The target is a molybdopterin converting factor from Bacteroidota, or possibly one domain of it: MSNLIHIKAFGMIAEKMGKVSLELENPGSTAALKNELFAQFPVLKSMKFSLAVNKKLVMEDSELAPGVEVALLPPFSGG

The starting design is a helical minibinder of 85 residues: LSPEERRRIAEARRRNYRFLKTALDILERFRDAPMPEIVRQLREGVDRVVRNNPPEAFTPAAREYLRRSRELLEEQEEMLRRAAQ

This is the structural model for those sequences.
Amino acid sequence: MSNLIHIKAFGMIAEKMGKVSLELENPGSTAALKNELFAQFPVLKSMKFSLAVNKKLVMEDSELAPGVEVALLPPFSGG
Amino acid sequence: LSPEERRRIAEARRRNYRFLKTALDILERFRDAPMPEIVRQLREGVDRVVRNNPPEAFTPAAREYLRRSRELLEEQEEMLRRAAQ
Repeated sequence: MSNLIHIKAFGMIAEKMGKVSLELENPGSTAALKNELFAQFPVLKSMKFSLAVNKKLVMEDSELAPGVEVALLPPFSGG
Repeated sequence: LSPEERRRIAEARRRNYRFLKTALDILERFRDAPMPEIVRQLREGVDRVVRNNPPEAFTPAAREYLRRSRELLEEQEEMLRRAAQ
């Protein structure tokens, strides 16, 4: 079934989710994806992270094609 | 070293390990499609960690992650420079 999307989490995001990856039924958009992630992992509501869809940063709400990979990237302040 | 100083070094070692491991994981994942803003932020973060920490604040594993991250940063920065021409 190719209606899934693939989530990859990095750094503290993965630590707080308790996993580095998961698959979800495609919620249709990045806004809907964030809502689903907040429902499954409430801790993410208090964290900053960026989305990269198929290795491209997404700055605004966008449609999600079936089978895409979405990376959850923490802020990189260093140190 | 005092117990306080040892604790500060141990905390720095853990923090630096986590950051450098995360940086390396991201650089490896996006090796074939570097994103300019992410590469810039990682370069700044890696440089800050090196500038702000003495050598003893890095475990051997963190030093290896640093070395590999610097190699990938150079590679990806070159890819981005060529793409901008």

The site on the target combines strand residues (K8, F10, A52, E69, A71, L73), helical M12 and E15, and loop residues: G11, K55 to L57, and the C-terminal tail from P74 to G79. In the starting design, the binder's first helix lies across the target's F10, G11 and L73. The loop that follows passes over target residues K55 to L57, and the second helix meets the target's L57, F76 and the end of the tail.

Nothing here comes from a binding experiment, and every structure and effect is a prediction. Each round makes a substitution in the template, meaning the best design so far, and is compared with that template.

Introduced into the binder, R29Y gives an improved predicted affinity. The arginine, on the first helix, rests against the target's F10 and forms a salt bridge with E69, but it also brings its positive charge close to the target's K55. Tyrosine keeps F10, extends over K8, K55, E69 and A71, and makes a hydrogen bond to E69 and a backbone hydrogen bond to K55. Nearby, the binder's F30 gains the target's A52, while its A33 and M35 lose some contact. The likely reason for the gain is that a neutral ring covers more of this surface and removes the charge repulsion, while still offering E69 a polar partner. R29Y becomes part of the template.

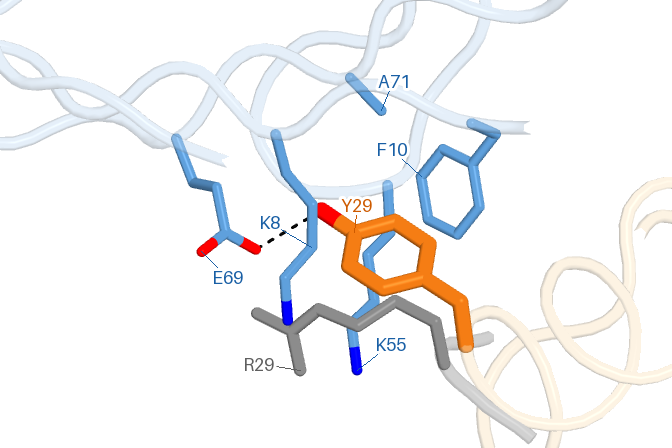
R29Y with target residues K8, F10, K55, E69 and A71, showing the old side chain in gray, the new one in orange and the target's residues in blue. Only one of the repeated predictions is pictured each time, with dashes for its possible hydrogen bonds; the text follows the consensus of the predictions, so the two can differ.

With R63L, the binder is predicted to hold the target just as firmly. Position 63 is on the third helix, where neither arginine nor leucine has a steady contact with the target, so there is little for the change to act on. A salt bridge elsewhere, from the binder's R18 to the target's E15, drops out at no apparent cost. The template keeps R63.

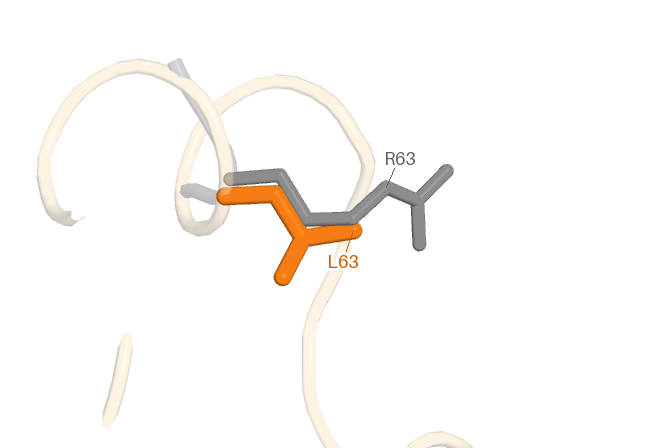
R63L, with no target residue near enough to be drawn.

In the next round, I38V neither helps nor hurts computed binding. The isoleucine, on the second helix, lies against the target's L57 and F76, and valine reaches both despite being a carbon shorter. This hydrophobic patch appears to accept either branched side chain. I38 stays.

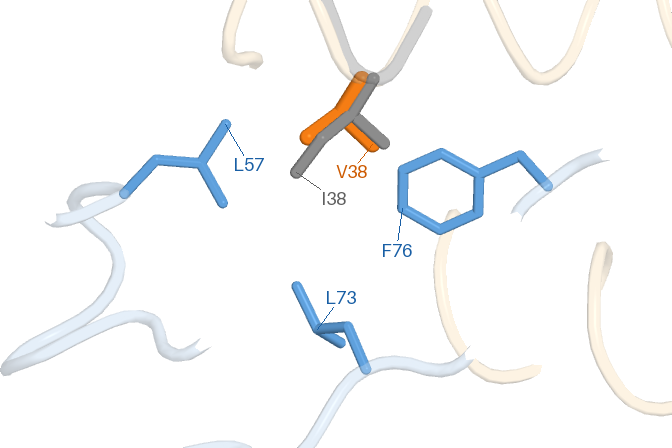
I38V with target residues L57, L73 and F76.

F30E is binding-neutral in the model. The phenylalanine, at the end of the first helix, nestles against the target's A52, K55 and L73, whereas glutamate only grazes K55. The binder's loop shifts its contacts, with A33 and M35 picking up K55 and M35 trading K56 for A52, and the binder's R18 lets go of the target's M12 and E15. The new loop contacts, together with a negative charge near K55, may make up for the missing ring. The template retains F30.

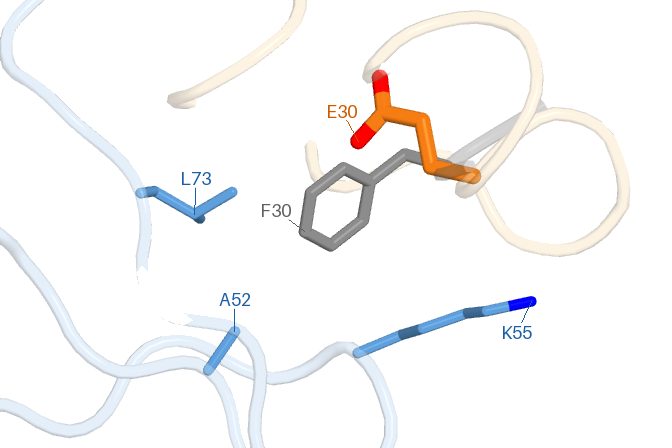
F30E with target residues A52, K55 and L73.

R18A has no appreciable effect on predicted binding. On the first helix, the arginine leans on the target's M12 and pairs with E15, and alanine does neither. Salt bridges exposed to water often contribute little, which may be the case at this edge of the site. The substitution is not carried forward.

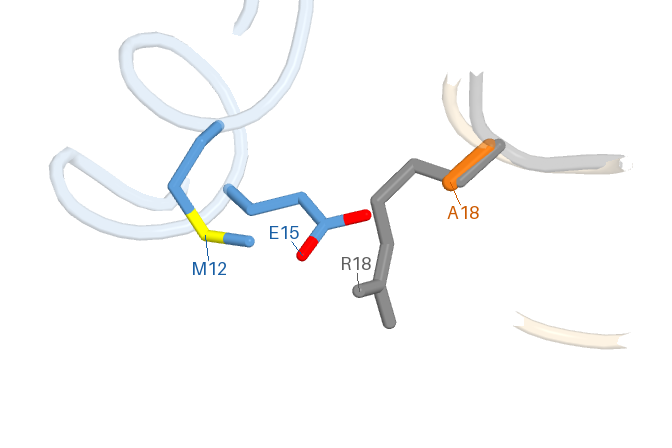
R18A with target residues M12 and E15.

It seems from the model that the F30V variant binds the target far less strongly than the template. Valine loses the ring's contacts with the target's A52, K55 and L73 and makes no steady ones of its own, and the only gain is the binder's M35 touching K55. Loss of the ring cannot be the whole explanation, since glutamate is tolerated here. Valine has no charge to attract K55, and its branching next to the backbone suits a helix less well, so it may remove the packing without offering anything in return. F30 remains.

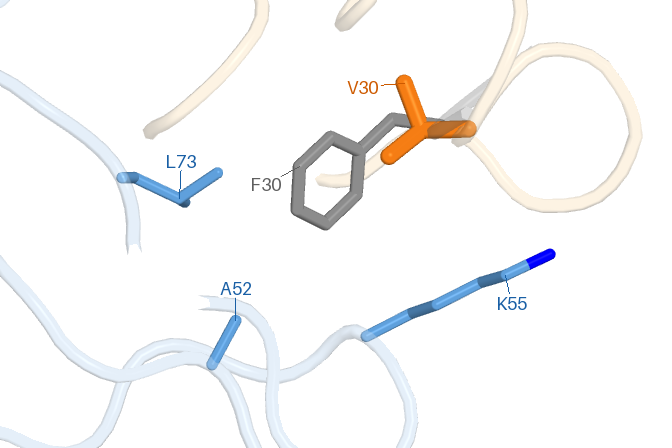
F30V with target residues A52, K55 and L73.

Placed in the second helix, L42Y leaves the predicted affinity conserved. Leucine and tyrosine both sit against the target's F76. Around the larger ring, the binder's I26 trades F76 for P74, and its F19 and V49 lose touch with S77 and G78 respectively. The target's tail appears to accommodate the extra bulk without rewarding it, and the template keeps L42.

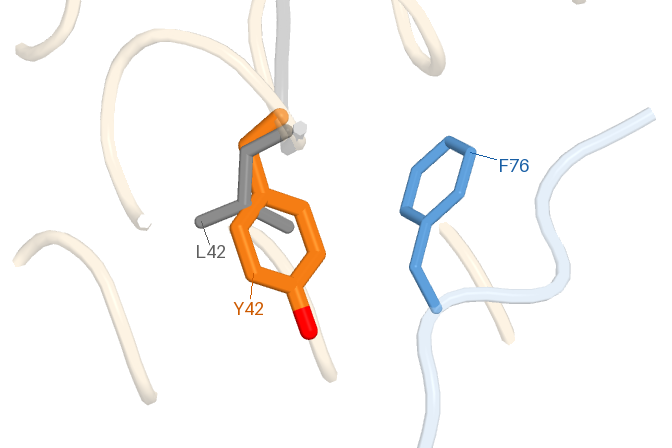
L42Y with target residue F76.

With R48Q, the modelled binder holds the target about as firmly as before. The arginine, further along the second helix, lies against the target's final residue, G79, while glutamine just brushes G78. The binder's V49 also loses G79, and its R18 loses M12. A glycine-rich chain end is likely to be mobile, so contacts with it may be worth little. R48 is retained.

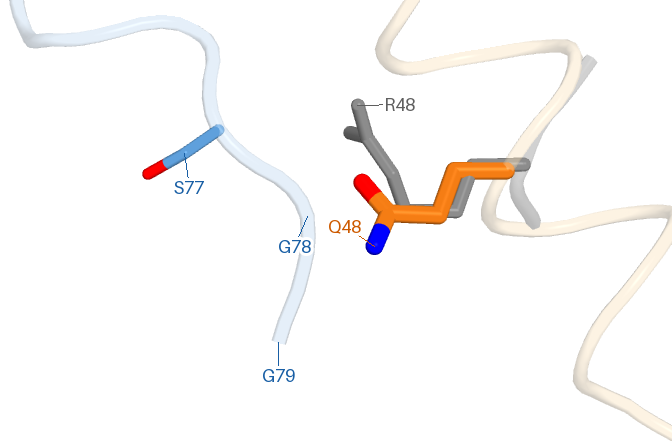
R48Q with target residues S77, G78 and G79.

At the neighboring position, V49A neither helps nor hurts predicted binding. Valine touches the target's G78 and G79, and the smaller alanine hardly reaches them, while the binder's E37 gains contact with L57. This again suggests that the tip of the tail supplies little of the affinity. The template is unchanged.

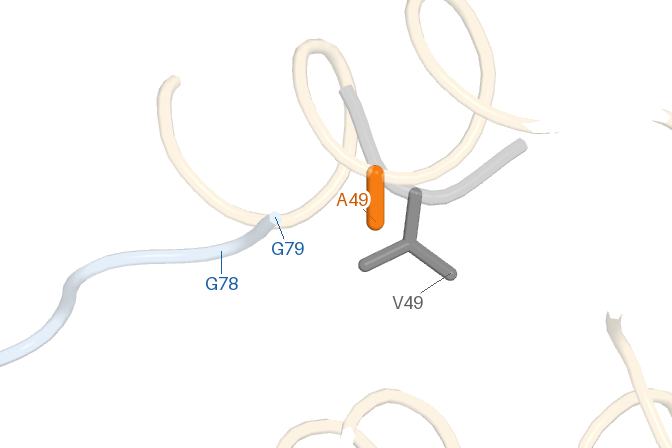
V49A with target residues G78 and G79.

A33D is computed to be binding-neutral. The alanine, in the loop between the first two helices, has no steady partner in this template, and aspartate comes to rest against the target's K55. The charges are complementary, but no salt bridge appears, and the binder's R18 loses M12 and E15. Simply placing an acid beside this lysine does not seem to be enough, and A33 stays.

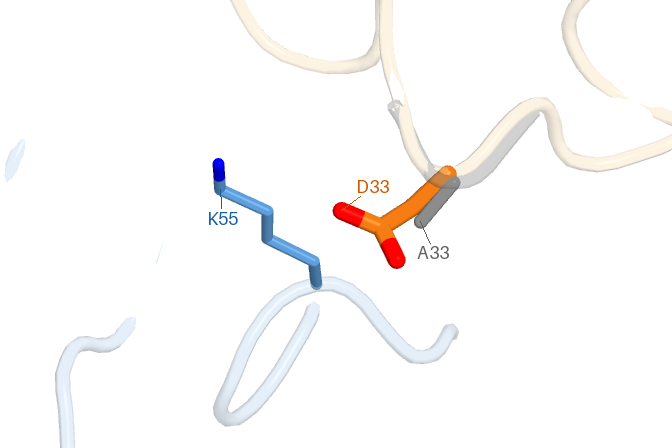
A33D with target residue K55.

M35D improves predicted binding. The methionine, in the same loop, lies along the target's K56 and L57. Aspartate gives up K56, stays against L57 and adds a hydrogen bond to the L57 backbone. Other contacts form as well, from the binder's F19 to F76, A33 to K55 and E37 to L57, while the R18 salt bridge and the contact of V49 with G79 are lost. A short side chain anchored to the target's backbone plausibly lets the loop sit more snugly, and its negative charge should suit the nearby lysines. M35D joins R29Y in the template.

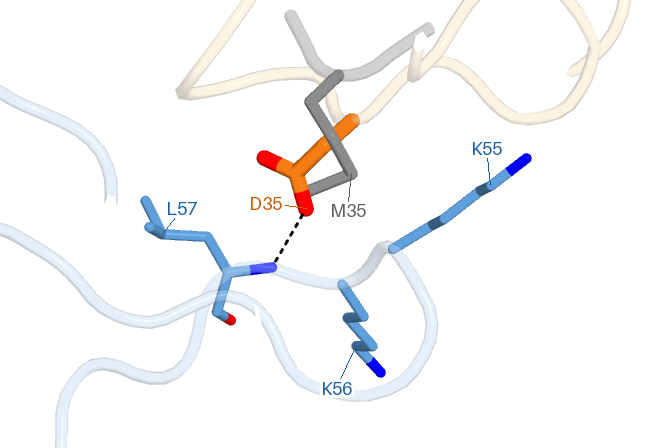
M35D with target residues K55, K56 and L57.

The D35Y variant appears, in the prediction, to bind much less strongly than this new template. Locally it looks well connected, as tyrosine hydrogen-bonds to the backbone of the target's K55 and L57 and lies against K56 and L57. However, the binder's F19 loses F76, its I26 loses L73 and its A33 loses K55. The bulky ring may prop the binder away from the hydrophobic surface, and the negative charge is gone too. Extra contacts at one residue can evidently accompany a poorer interface overall. D35 is kept.

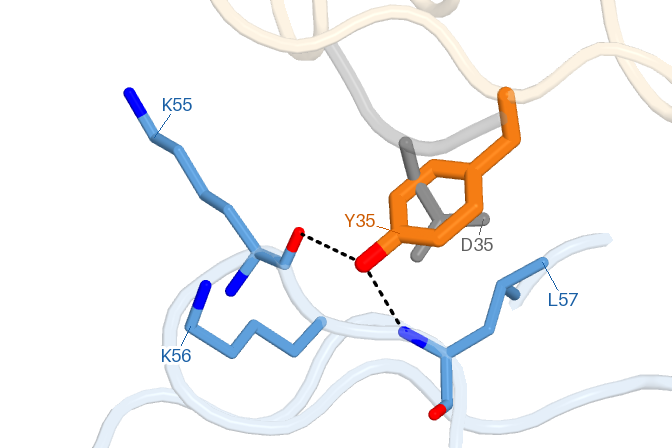
D35Y with target residues K55, K56 and L57.

Introduced late in the second helix, N52F gives much the same predicted affinity. The asparagine has only a glancing contact with the target's G79, and phenylalanine finds no steady partner. With no surface to bury itself against, the ring has little to offer, and it is not adopted.

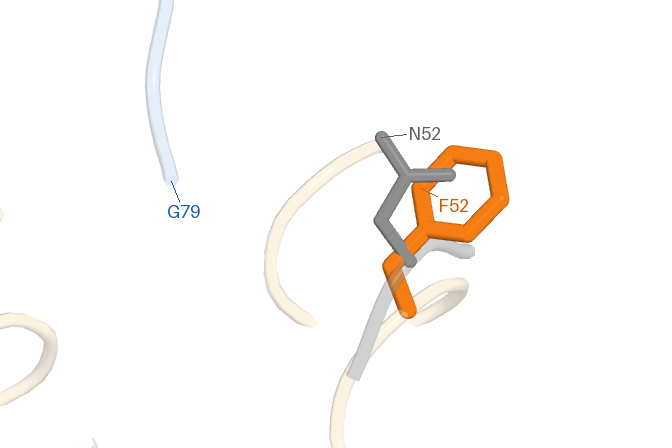
N52F with target residue G79.

With F19W, the binder is expected to hold the target just as firmly. The phenylalanine, on the first helix, meets the target's F76 and G78. Tryptophan keeps both, adds S77 and hydrogen-bonds to the S77 backbone. These additions bring no clear benefit, perhaps because ordering a flexible tail costs about as much as they return. F19 stays.

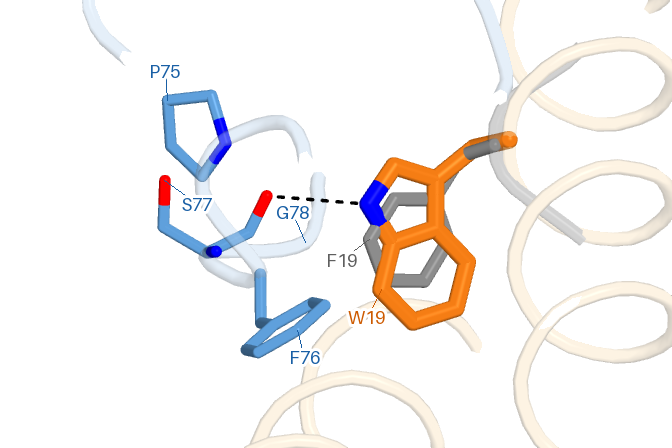
F19W with target residues P75, F76, S77 and G78.

At the same position, F19I neither helps nor hurts modelled binding. Isoleucine loses the target's G78 and scarcely reaches F76. The binder's T22 and A23 take up contact with F76, while its I38 and Q41 lose it and V49 leaves G78. The tail seems able to settle against different partners, which would explain why larger and smaller hydrophobic residues both serve here. The template still carries F19.

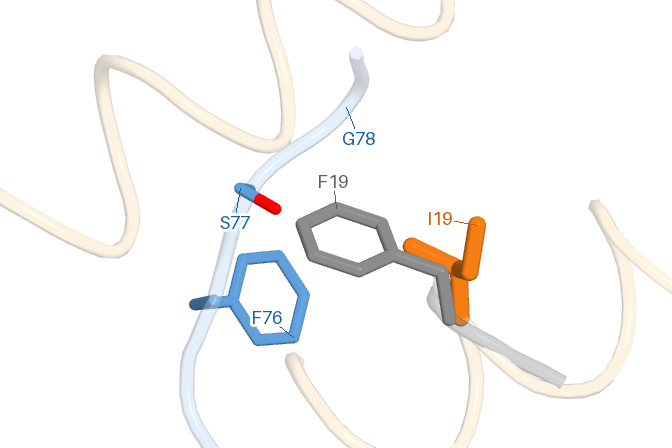
F19I with target residues F76, S77 and G78.

R18Q is predicted to be binding-neutral. In the current template the arginine only skims the target's M12 and E15, and glutamine keeps a faint contact with E15. As with alanine, removing the charge makes little difference, which suggests that this position is peripheral. R18 remains.

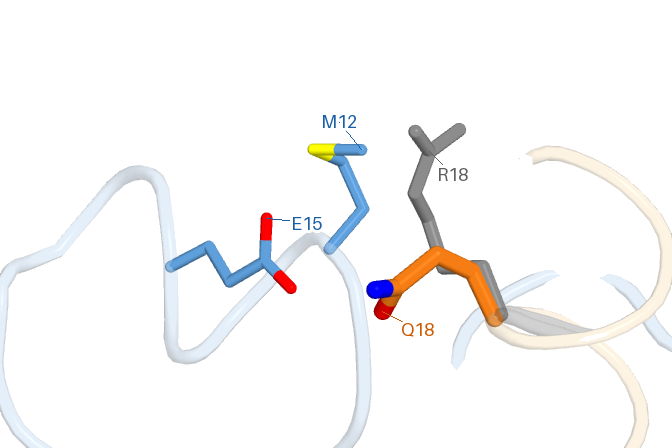
R18Q with target residues M12 and E15.

R48E has no clear effect on computed binding. Arginine makes light contact with the target's F76, S77 and G78, and glutamate with just S77 and G78. Positive, neutral and negative side chains all fare alike here, so the tail appears indifferent to the charge at this position. The template keeps R48.

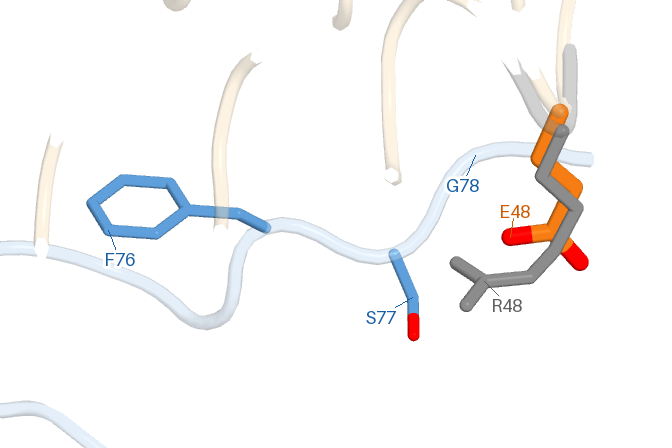
R48E with target residues F76, S77 and G78.

The model suggests that the G45E variant binds about as strongly as the template. The glycine, on the second helix, is only marginally in touch with the target's F76 and G78. Glutamate lies against F76 and S77 and hydrogen-bonds to the G78 backbone, but the binder's F19 loses F76. One contact with the tail may simply be replacing another, and the substitution is not kept.

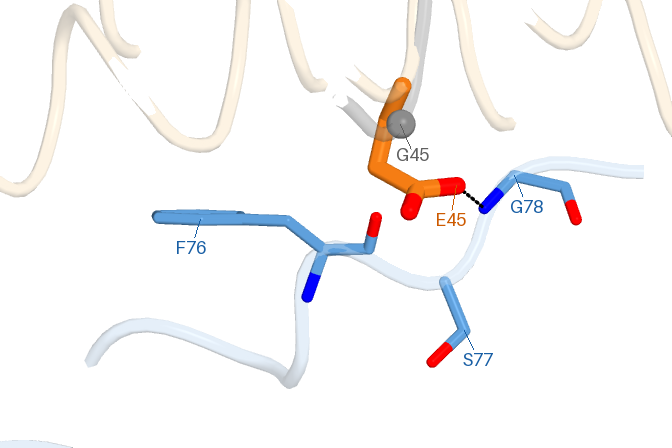
G45E with target residues F76, S77 and G78.

Introduced into the template, N52E leaves the predicted affinity essentially as it is. The asparagine's slight contact with the target's G79 disappears, and glutamate makes no lasting one. Like phenylalanine, it seems to lie outside the useful interface, so N52 stays.

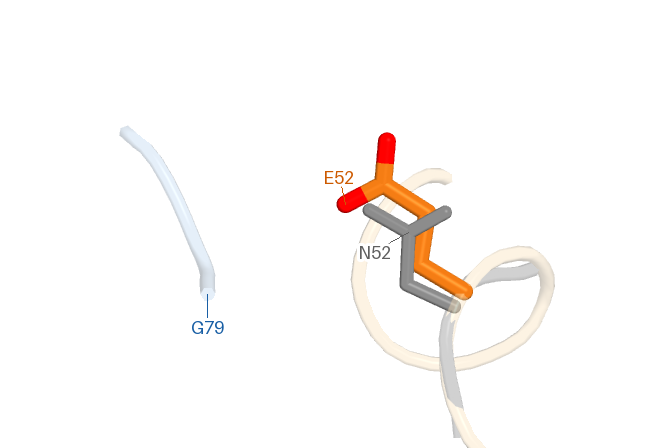
N52E with target residue G79.

The best design overall is R29Y/M35D. It is predicted to bind far better than the starting design, and its interface is modelled with confidence.

Its sequence is: LSPEERRRIAEARRRNYRFLKTALDILEYFRDAPDPEIVRQLREGVDRVVRNNPPEAFTPAAREYLRRSRELLEEQEEMLRRAAQ

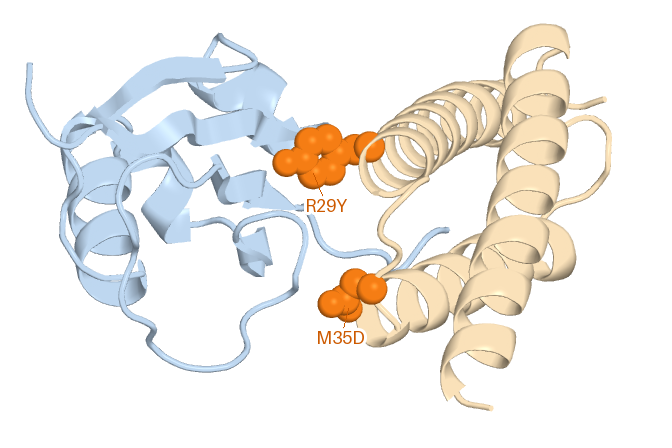
The whole final complex, with the target in pale blue, the binder in pale orange and the side chains changed by R29Y/M35D as orange spheres.

For this target, the predictions favor a binder that covers the hydrophobic surface of F10, A71, L73, L57 and F76 and makes well-placed hydrogen bonds along its edge. At binder position 29 they favor tyrosine, a neutral ring that spreads over the target's F10 and A71 and bonds to E69, over a positive charge beside K55. At position 35 they favor aspartate, short and acidic, bonded to the target's L57 backbone. The binder's I26, F30, I38 and L42 supply the hydrophobic packing between and around these anchors, although I26 is untested. Valine serves at 38, tyrosine at 42 and even glutamate at 30, while position 19 accepts hydrophobic side chains of several sizes.

The substitutions to avoid, according to the predictions, are valine at 30 and a bulky ring such as tyrosine at 35. Those tried at binder positions 18, 33, 45, 48, 49, 52 and 63 change little, and neither the salt bridge to the target's E15 nor extra hydrogen bonds to the tip of its tail bring a predicted advantage.